Mutating a nanobody against a Methanospirillum nucleotidyltransferase family protein

The target was a nucleotidyltransferase family protein from Methanospirillum, possibly one domain of it: MFDLSDEEYQLLLGILNEHLSGCRVYAFGSRVKGDHHPWSDLDLYIESDKAISSELKEALSESDIPIFVDLIDSQEVSPEFRETLTKVGMVLVATIE

The starting binder was a 123-residue nanobody: QVQLQESGGGLVQAGGSLRLTCALSERNIFYLKLGWFRQPPGKEREFVASLAYVGGTKHYTDSVKGRFTISRDNAENTLYLQMNSLKTEDTAVYYCAARDLLSTSGGGYYDYWGQGTQVTVSS

Predicted starting complex, target first:
């Protein structure tokens, strides 16, 4: 998924579930479109009513996931940016209660 | 279409600080993923720091964590790299780079590059 091994993808999901609640996580960008560079970031859009914690960011940066994971907080984006993400396309990664 | 111009490089003593500035021609830098790279003498260009779209996640190469800070000023269309506690191994030409969210170019990496600014750290 997104050019990650099954183990790497499960590690990602585990970290997201440990640190997020009441939100949806979407992927976008070149890894969704399939035209990515081998070292392209994985771009994630976090749809939540709460700010992304520093603990989540630290957990991702210290993990064995071999690429950078970029988190974009729905609380910090304009409606215009959100509309742009819809145009470029997003894929649901997880729904976290 | 995006033009980038670095400034703020120079000669600095080890342990000192320097702030690099990258001026961008694009009005709406909200839609840009931004980064700093460097090319040490005789080596290939290497990643230093990145800032995701709309002030998202920051990333740093391990050797600069805790010393360098990437930031941007959307009103001034400017990217910054604050470099503290400089070491001689930080000597390099520093480049800013950008990728547009709407880019359709292959590779999915940085598409636009500045000309570079020299940073020299003396002992």
């Amino acid at each position: 998924m997104f050019d990650l091994s099954d183990e790497e993808y499960q590690l990602l999901l585990g970290i997201l579930n440990e640190h997020l609640s009441g939100c949806r996580v979407y992927a976008f960008g070149s890894r969704v479109k399939g035209d990515h560079h081998p070292w392209s970031d994985l771009d994630l859009y976090i749809e939540s009513d709460k700010a992304i914690s520093s603990e989540l960011k630290e957990a991702l940066s210290e993990s064995d996931i071999p690429i950078f994971v970029d988190l974009i907080d729905s609380q910090e984006v304009s409606p215009e940016f959100r509309e742009t993400l819809t145009k470029v396309g997003m894929v649901l990664v997880a729904t976290i209660e | 279409q995006v033009q980038l111009q670095e400034s703020g490089g120079g000669l600095v003593q080890a342990g000192g600080s320097l702030r690099l500035t990258c001026a961008l021609s694009e009005r709406n830098i909200f839609y840009l993923k931004l980064g700093w790279f460097r090319q040490p003498p005789g080596k290939e260009r290497e990643f230093v720091a990145s800032l995701a779209y709309v002030g998202g996640t920051k990333h740093y190469t391990d050797s600069v964590k805790g010393r360098f800070t990437i930031s941007r000023d959307n009103a001034e269309n400017t990217l910054y790299l604050q470099m503290n506690s400089l070491k001689t191994e930080d000597t390099a030409v520093y480049y800013c780079a950008a990728r547009d969210l709407l880019s359709t170019s292959g590779g999915g990496y940085y598409d636009y590059w500045g000309q570079g600014t020299q940073v020299t750290v003396s002992s």

The site centred on the target's acidic D41, D43 and D70, with a largely hydrophobic patch at F28, F81, T84, L85 and V88 and a loop bearing H37, W39 and S40. Binder K33 in CDR1 formed salt bridges with target D41 and D70, CDR2 lay along the D70 strand, and CDR3 reached both patch and loop. Numbering is sequential along each chain, not by an antibody scheme, and mutations always refer to the binder.

All structures and outcomes here were computed, and none was tested in the laboratory. A script chose each candidate's mutations and applied them to the working design, the best so far.

With F30G+K33Y+G55M, predicted affinity decreased. The binder could not be placed reliably, so only the old contacts offer clues. Tyrosine cannot supply the charge that paired binder K33 with target D41 and D70, a likelier cost than losing binder F30 or G55, which made little or no contact.

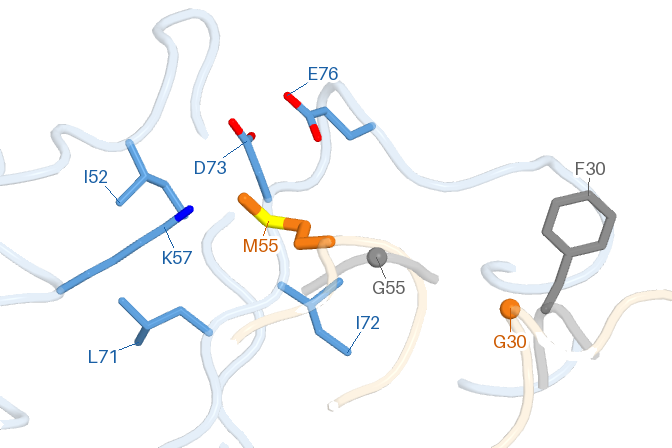
G55M and F30G are shown with target K57, I72 and E76, with old side chains gray, new ones orange and target residues blue. Only one of the repeated predictions is pictured each time, with dashes for its possible hydrogen bonds; only those that persist from model to model count as bonds in the text.

A52R+L101R+S105D+Y109F was predicted to bind more weakly, and its position was uncertain. Binder L101 had rested against target F28, F81 and L85, a greasy surface that probably suits charged arginine poorly.

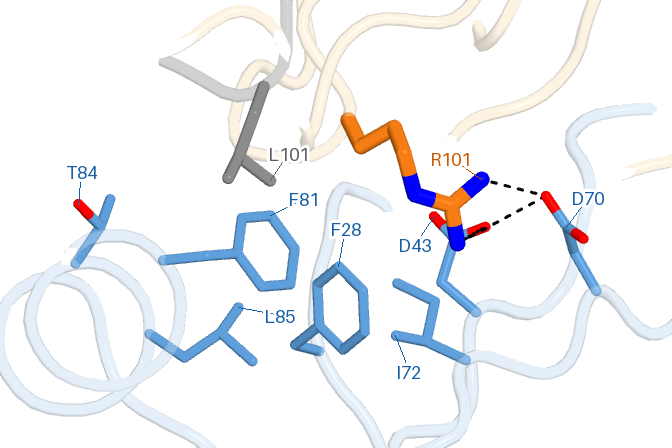
L101R is shown with target F28, F81 and L85.

For T57K+H59F+S103W, computed binding went down, again without a dependable structure. Phenylalanine cannot make the hydrogen bond from binder H59 to target D70, though the other two mutations may have mattered as much.

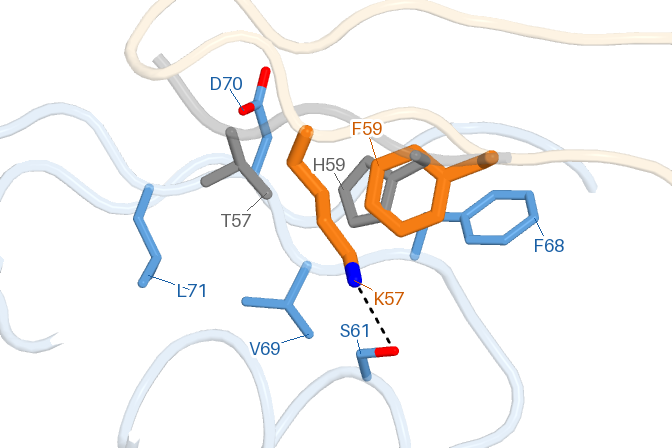
H59F and T57K appear with target F68, D70 and L71.

T57M+R99Y+L102F increased predicted affinity and became the working design. In CDR2, T57 had only grazed the target, whereas the longer methionine lay against target K57, D70 and L71. In CDR3, L102 had met only target T84, while phenylalanine also covered F81, L85 and V88. Binder Y99 just brushed target D41, and binder L101 lost target L85. Broader nonpolar contact plausibly explains the gain, but no mutation was tested alone.

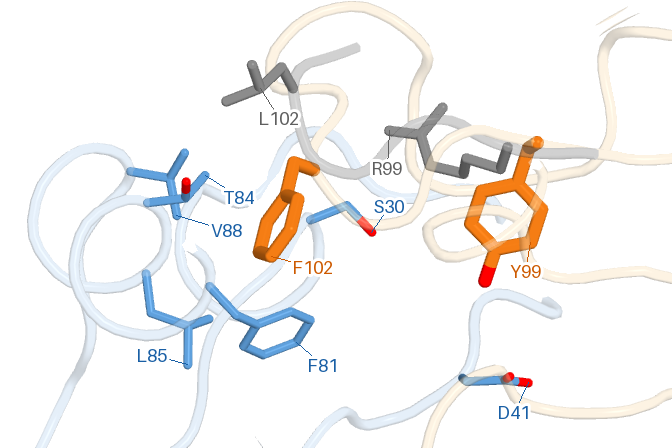
L102F and R99Y are shown with target D41, F81, T84, L85 and V88.

Y99E+G108F+Y109F lowered predicted affinity. Binder F109 kept the contacts with target H37 and W39, but binder positions 107 and 108 lost their backbone hydrogen bonds to that loop. Glycine permits backbone shapes that other residues resist, so replacing G108 may have distorted this stretch. Binder E99 found no steady partner.

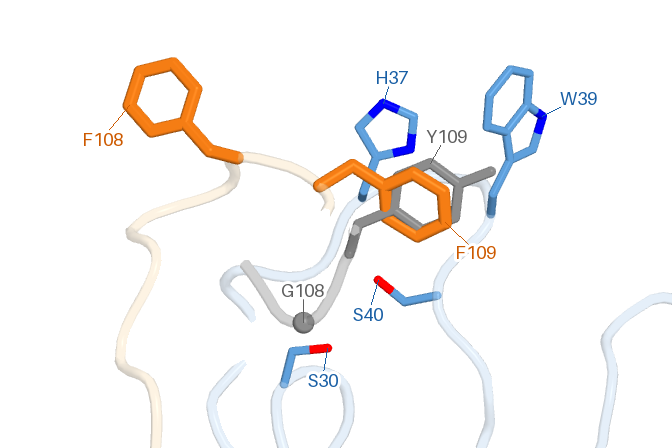
Y109F and G108F appear with target H37, W39 and S40.

A52P+M57N+Y99P sent computed binding sharply down and left no trustworthy placement. Two prolines could have strained the binder's backbone, and short, polar asparagine would hardly reproduce binder M57's fit against target K57, D70 and L71.

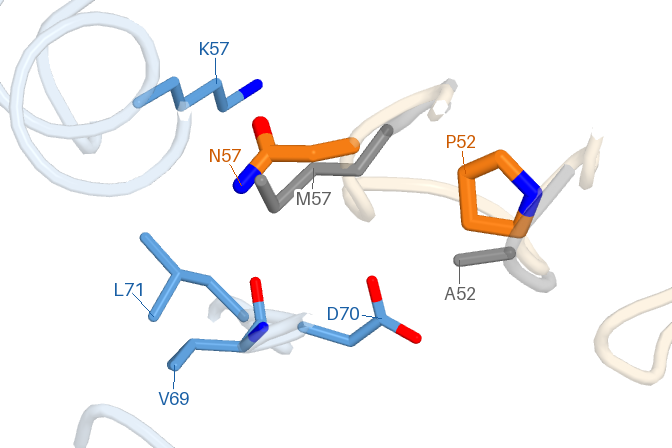
M57N and A52P are laid onto the earlier design's pose beside target K57, D70 and L71.

The candidate Y31F+M57T+F102L+G106S was predicted to bind more weakly. It reversed two accepted mutations: binder T57 again merely skimmed the strand, and L102 kept only target T84. Binder L101 also lost target F81. Binder F31 added target T84 and S106 grazed target D35, evidently too little to compensate. This supports the value of M57, F102 or both.

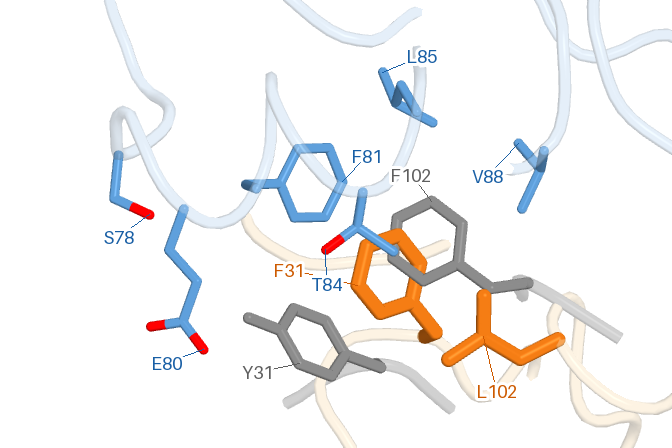
F102L and Y31F are shown with target F81, T84, L85 and V88.

With A52Y+M57L+Y109D, predicted affinity decreased steeply, and the complex could not be modelled with confidence. Binder A52 had sat against target D70, perhaps leaving no room for tyrosine, while aspartate removed the ring that had leaned on target H37 and W39.

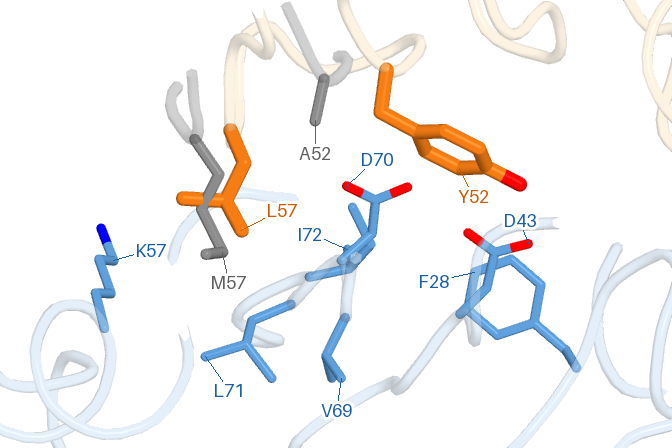
M57L and A52Y appear with target K57, D70, L71 and I72.

Y99S+F102Y+G107N left computed binding about the same and was not kept. Binder Y102 hydrogen-bonded to target T84 but gave up F81 and L85, while binder L101 picked up T84 and L85 and binder Y53 reached target F28. Binder N107 kept the backbone bond to target H37 but lost the one to S40, and Y99S removed only a faint contact. Gains and losses apparently cancelled.

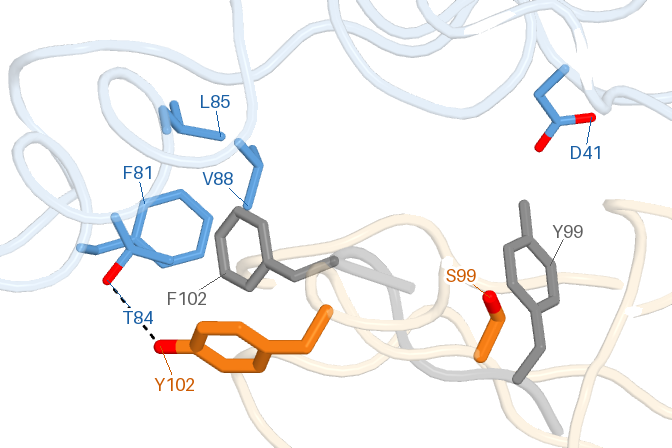
F102Y and Y99S are shown with target D41, F81, T84 and V88.

F30G+G55S+L101M+T104Y was predicted to bind more tightly and became the working design. Binder T104 had hardly reached target D35, whereas tyrosine spread across target G29, S30, K33 and V88. Position 55 traded a backbone hydrogen bond to target K57 for a serine bond to target D70. Binder M101 kept leucine's partners, and position 30 still had none. Elsewhere, binder Y31 gained a hydrogen bond to target T84, while binder A52 and Y53 eased off target D70 and F81, respectively. Y104 and S55 look the likeliest contributors, though neither was isolated.

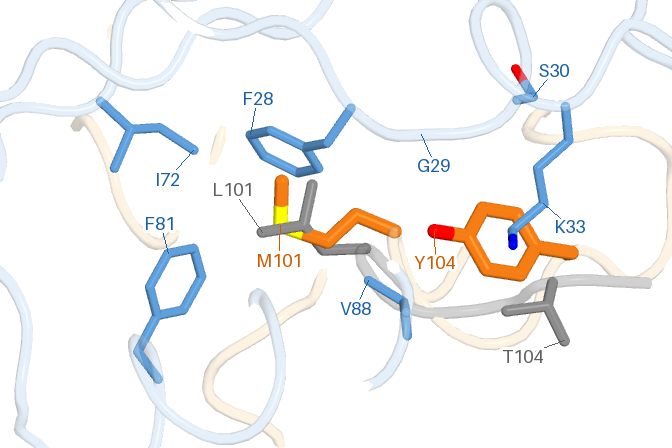
L101M and T104Y appear with target F28, G29, S30, K33 and F81.

With I29S+A52S+G106S, computed binding went up, and all three mutations were carried forward. Serine at binder position 52 turned a marginal contact with target D70 into a hydrogen bond, and binder K33 settled against the same aspartate. Binder S29 and S106 had no steady partners. A hydroxyl can donate to a carboxylate while adding little bulk, which may explain the gain, although indirect effects from the other serines remain possible.

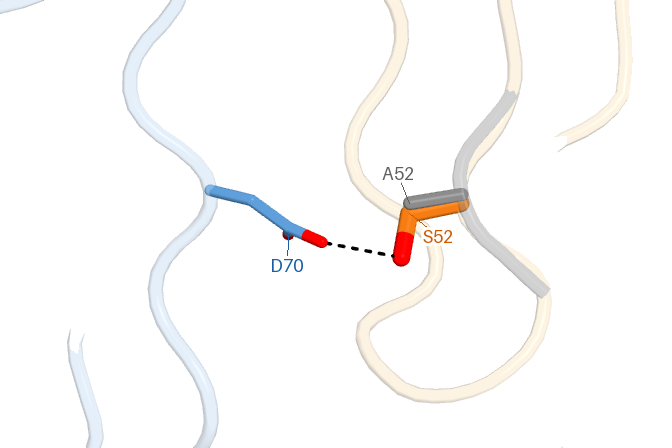
A52S is shown with target D70.

K33R+S52K+S55K+Y104M was predicted to bind much more weakly, with no reliable placement. Extra positive charge might seem suited to an acidic site, but binder K33 already bridged target D41, D43 and D70. Long lysines probably crowded the space where the serines had bonded to D70, and the binder also lost its Y104 ring.

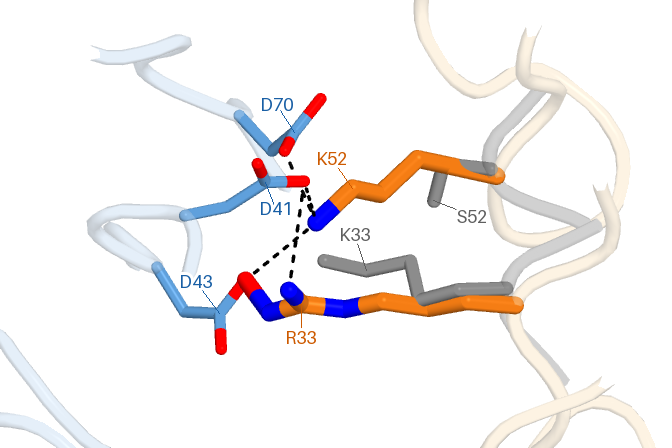
K33R and S52K appear with target D41, D43 and D70.

Y31G+K33M+S55G+G108N greatly decreased predicted affinity and left the binding geometry unresolved. Methionine resembles lysine in shape but cannot form salt bridges. Removing that charge, along with the binder side chains that hydrogen-bonded to target T84 and D70, likely undid much of the polar interface.

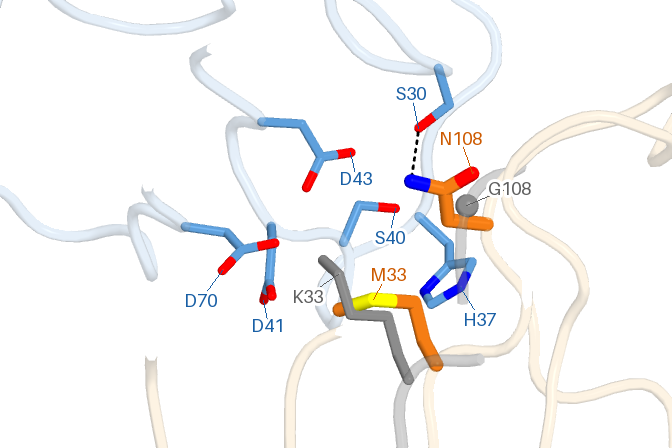
K33M and G108N are shown with target S40, D41, D43 and D70.

For S55G+Y99R+M101L+Y109H, computed binding went far down. Binder R99 formed a salt bridge with target D43, but binder K33 lost its own, so the new bridge was only an exchange. Position 55 lost its bond to target D70, H109 missed target W39, and binder Y31 lost its bond to target T84. Binder L101 kept methionine's partners. New CDR2 contacts, including a hydrogen bond from H59 to target D70, apparently could not offset the losses.

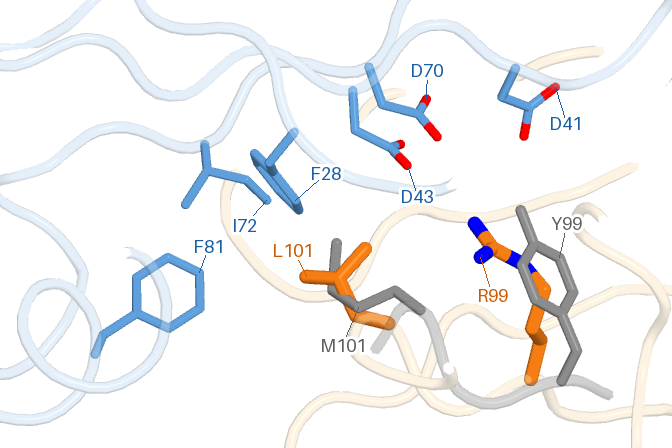
M101L and Y99R appear with target F28, D41, D43 and F81.

S55I+G107M+Y109L was predicted to bind far more weakly and could not be positioned with confidence. Isoleucine cannot replace binder S55's hydrogen bond to target D70, and the other mutations may have disturbed CDR3's fit against target S30, H37 and W39.

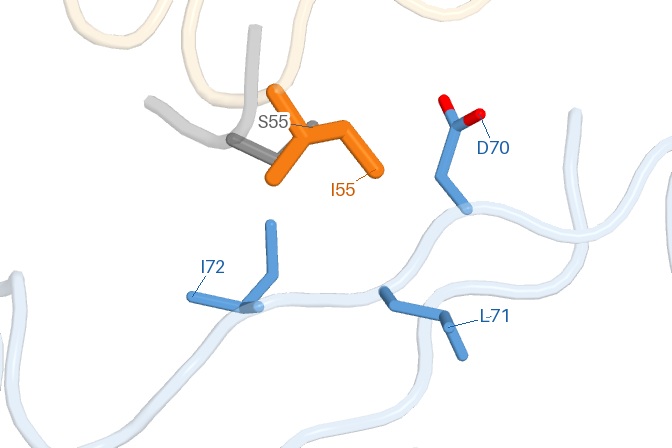
S55I is shown with target D70, L71 and I72.

With K33N+V54F+H59L, predicted affinity decreased sharply, and no dependable structure emerged. Short, neutral asparagine could not preserve binder K33's salt bridges, a likely cause. Phenylalanine may also have been too large where binder V54 met target I72 and F81, and H59L changed a partner of target F68.

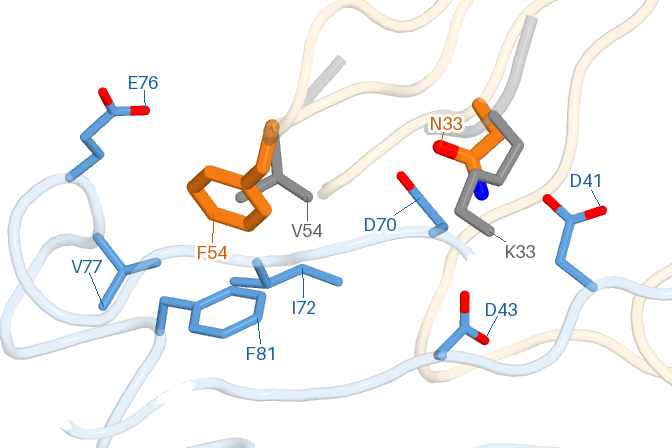
V54F and K33N appear with target D41, D43, D70, I72 and F81.

The best design overall carried I29S+F30G+A52S+G55S+T57M+R99Y+L101M+L102F+T104Y+G106S. It was predicted to bind far more tightly than the starting nanobody, with moderate confidence in the modelled interface.

Its sequence was: QVQLQESGGGLVQAGGSLRLTCALSERNSGYLKLGWFRQPPGKEREFVASLSYVSGMKHYTDSVKGRFTISRDNAENTLYLQMNSLKTEDTAVYYCAAYDMFSYSSGGYYDYWGQGTQVTVSS

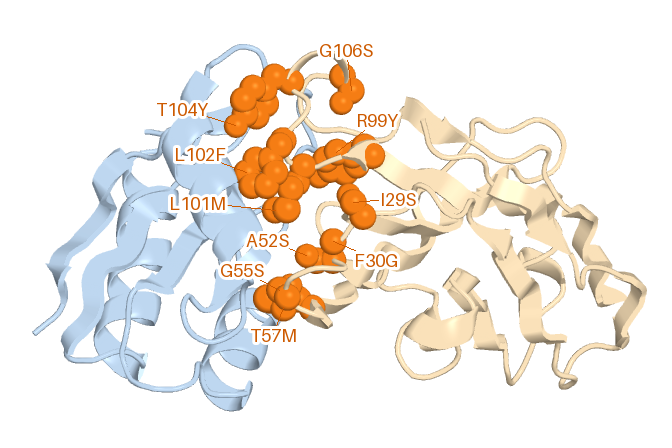
The final complex is shown with the target pale blue, the binder pale orange and side chains that differ from the start as orange spheres.

For this target, the predictions favor a lysine at binder position 33 facing target D41, D43 and D70, supported by small hydrogen-bond donors at binder 52 and 55. Around that polar centre they favor broad nonpolar contact: binder M57 along the D70 strand, binder Y31, V54, M101 and an aromatic ring at 102 around target F81, and binder F47 and H59 against target F68. Along the target's G29 to S40 stretch, they favor binder rings at 104 and 109, with backbone hydrogen bonding from 107 and a glycine at 108.

They disfavor replacing binder K33, even with arginine, putting bulky residues at 52 or 55, bringing charge onto the hydrophobic patch, and swapping the ring at 109 for something smaller. Because every candidate combined several mutations, each of these preferences remains an inference.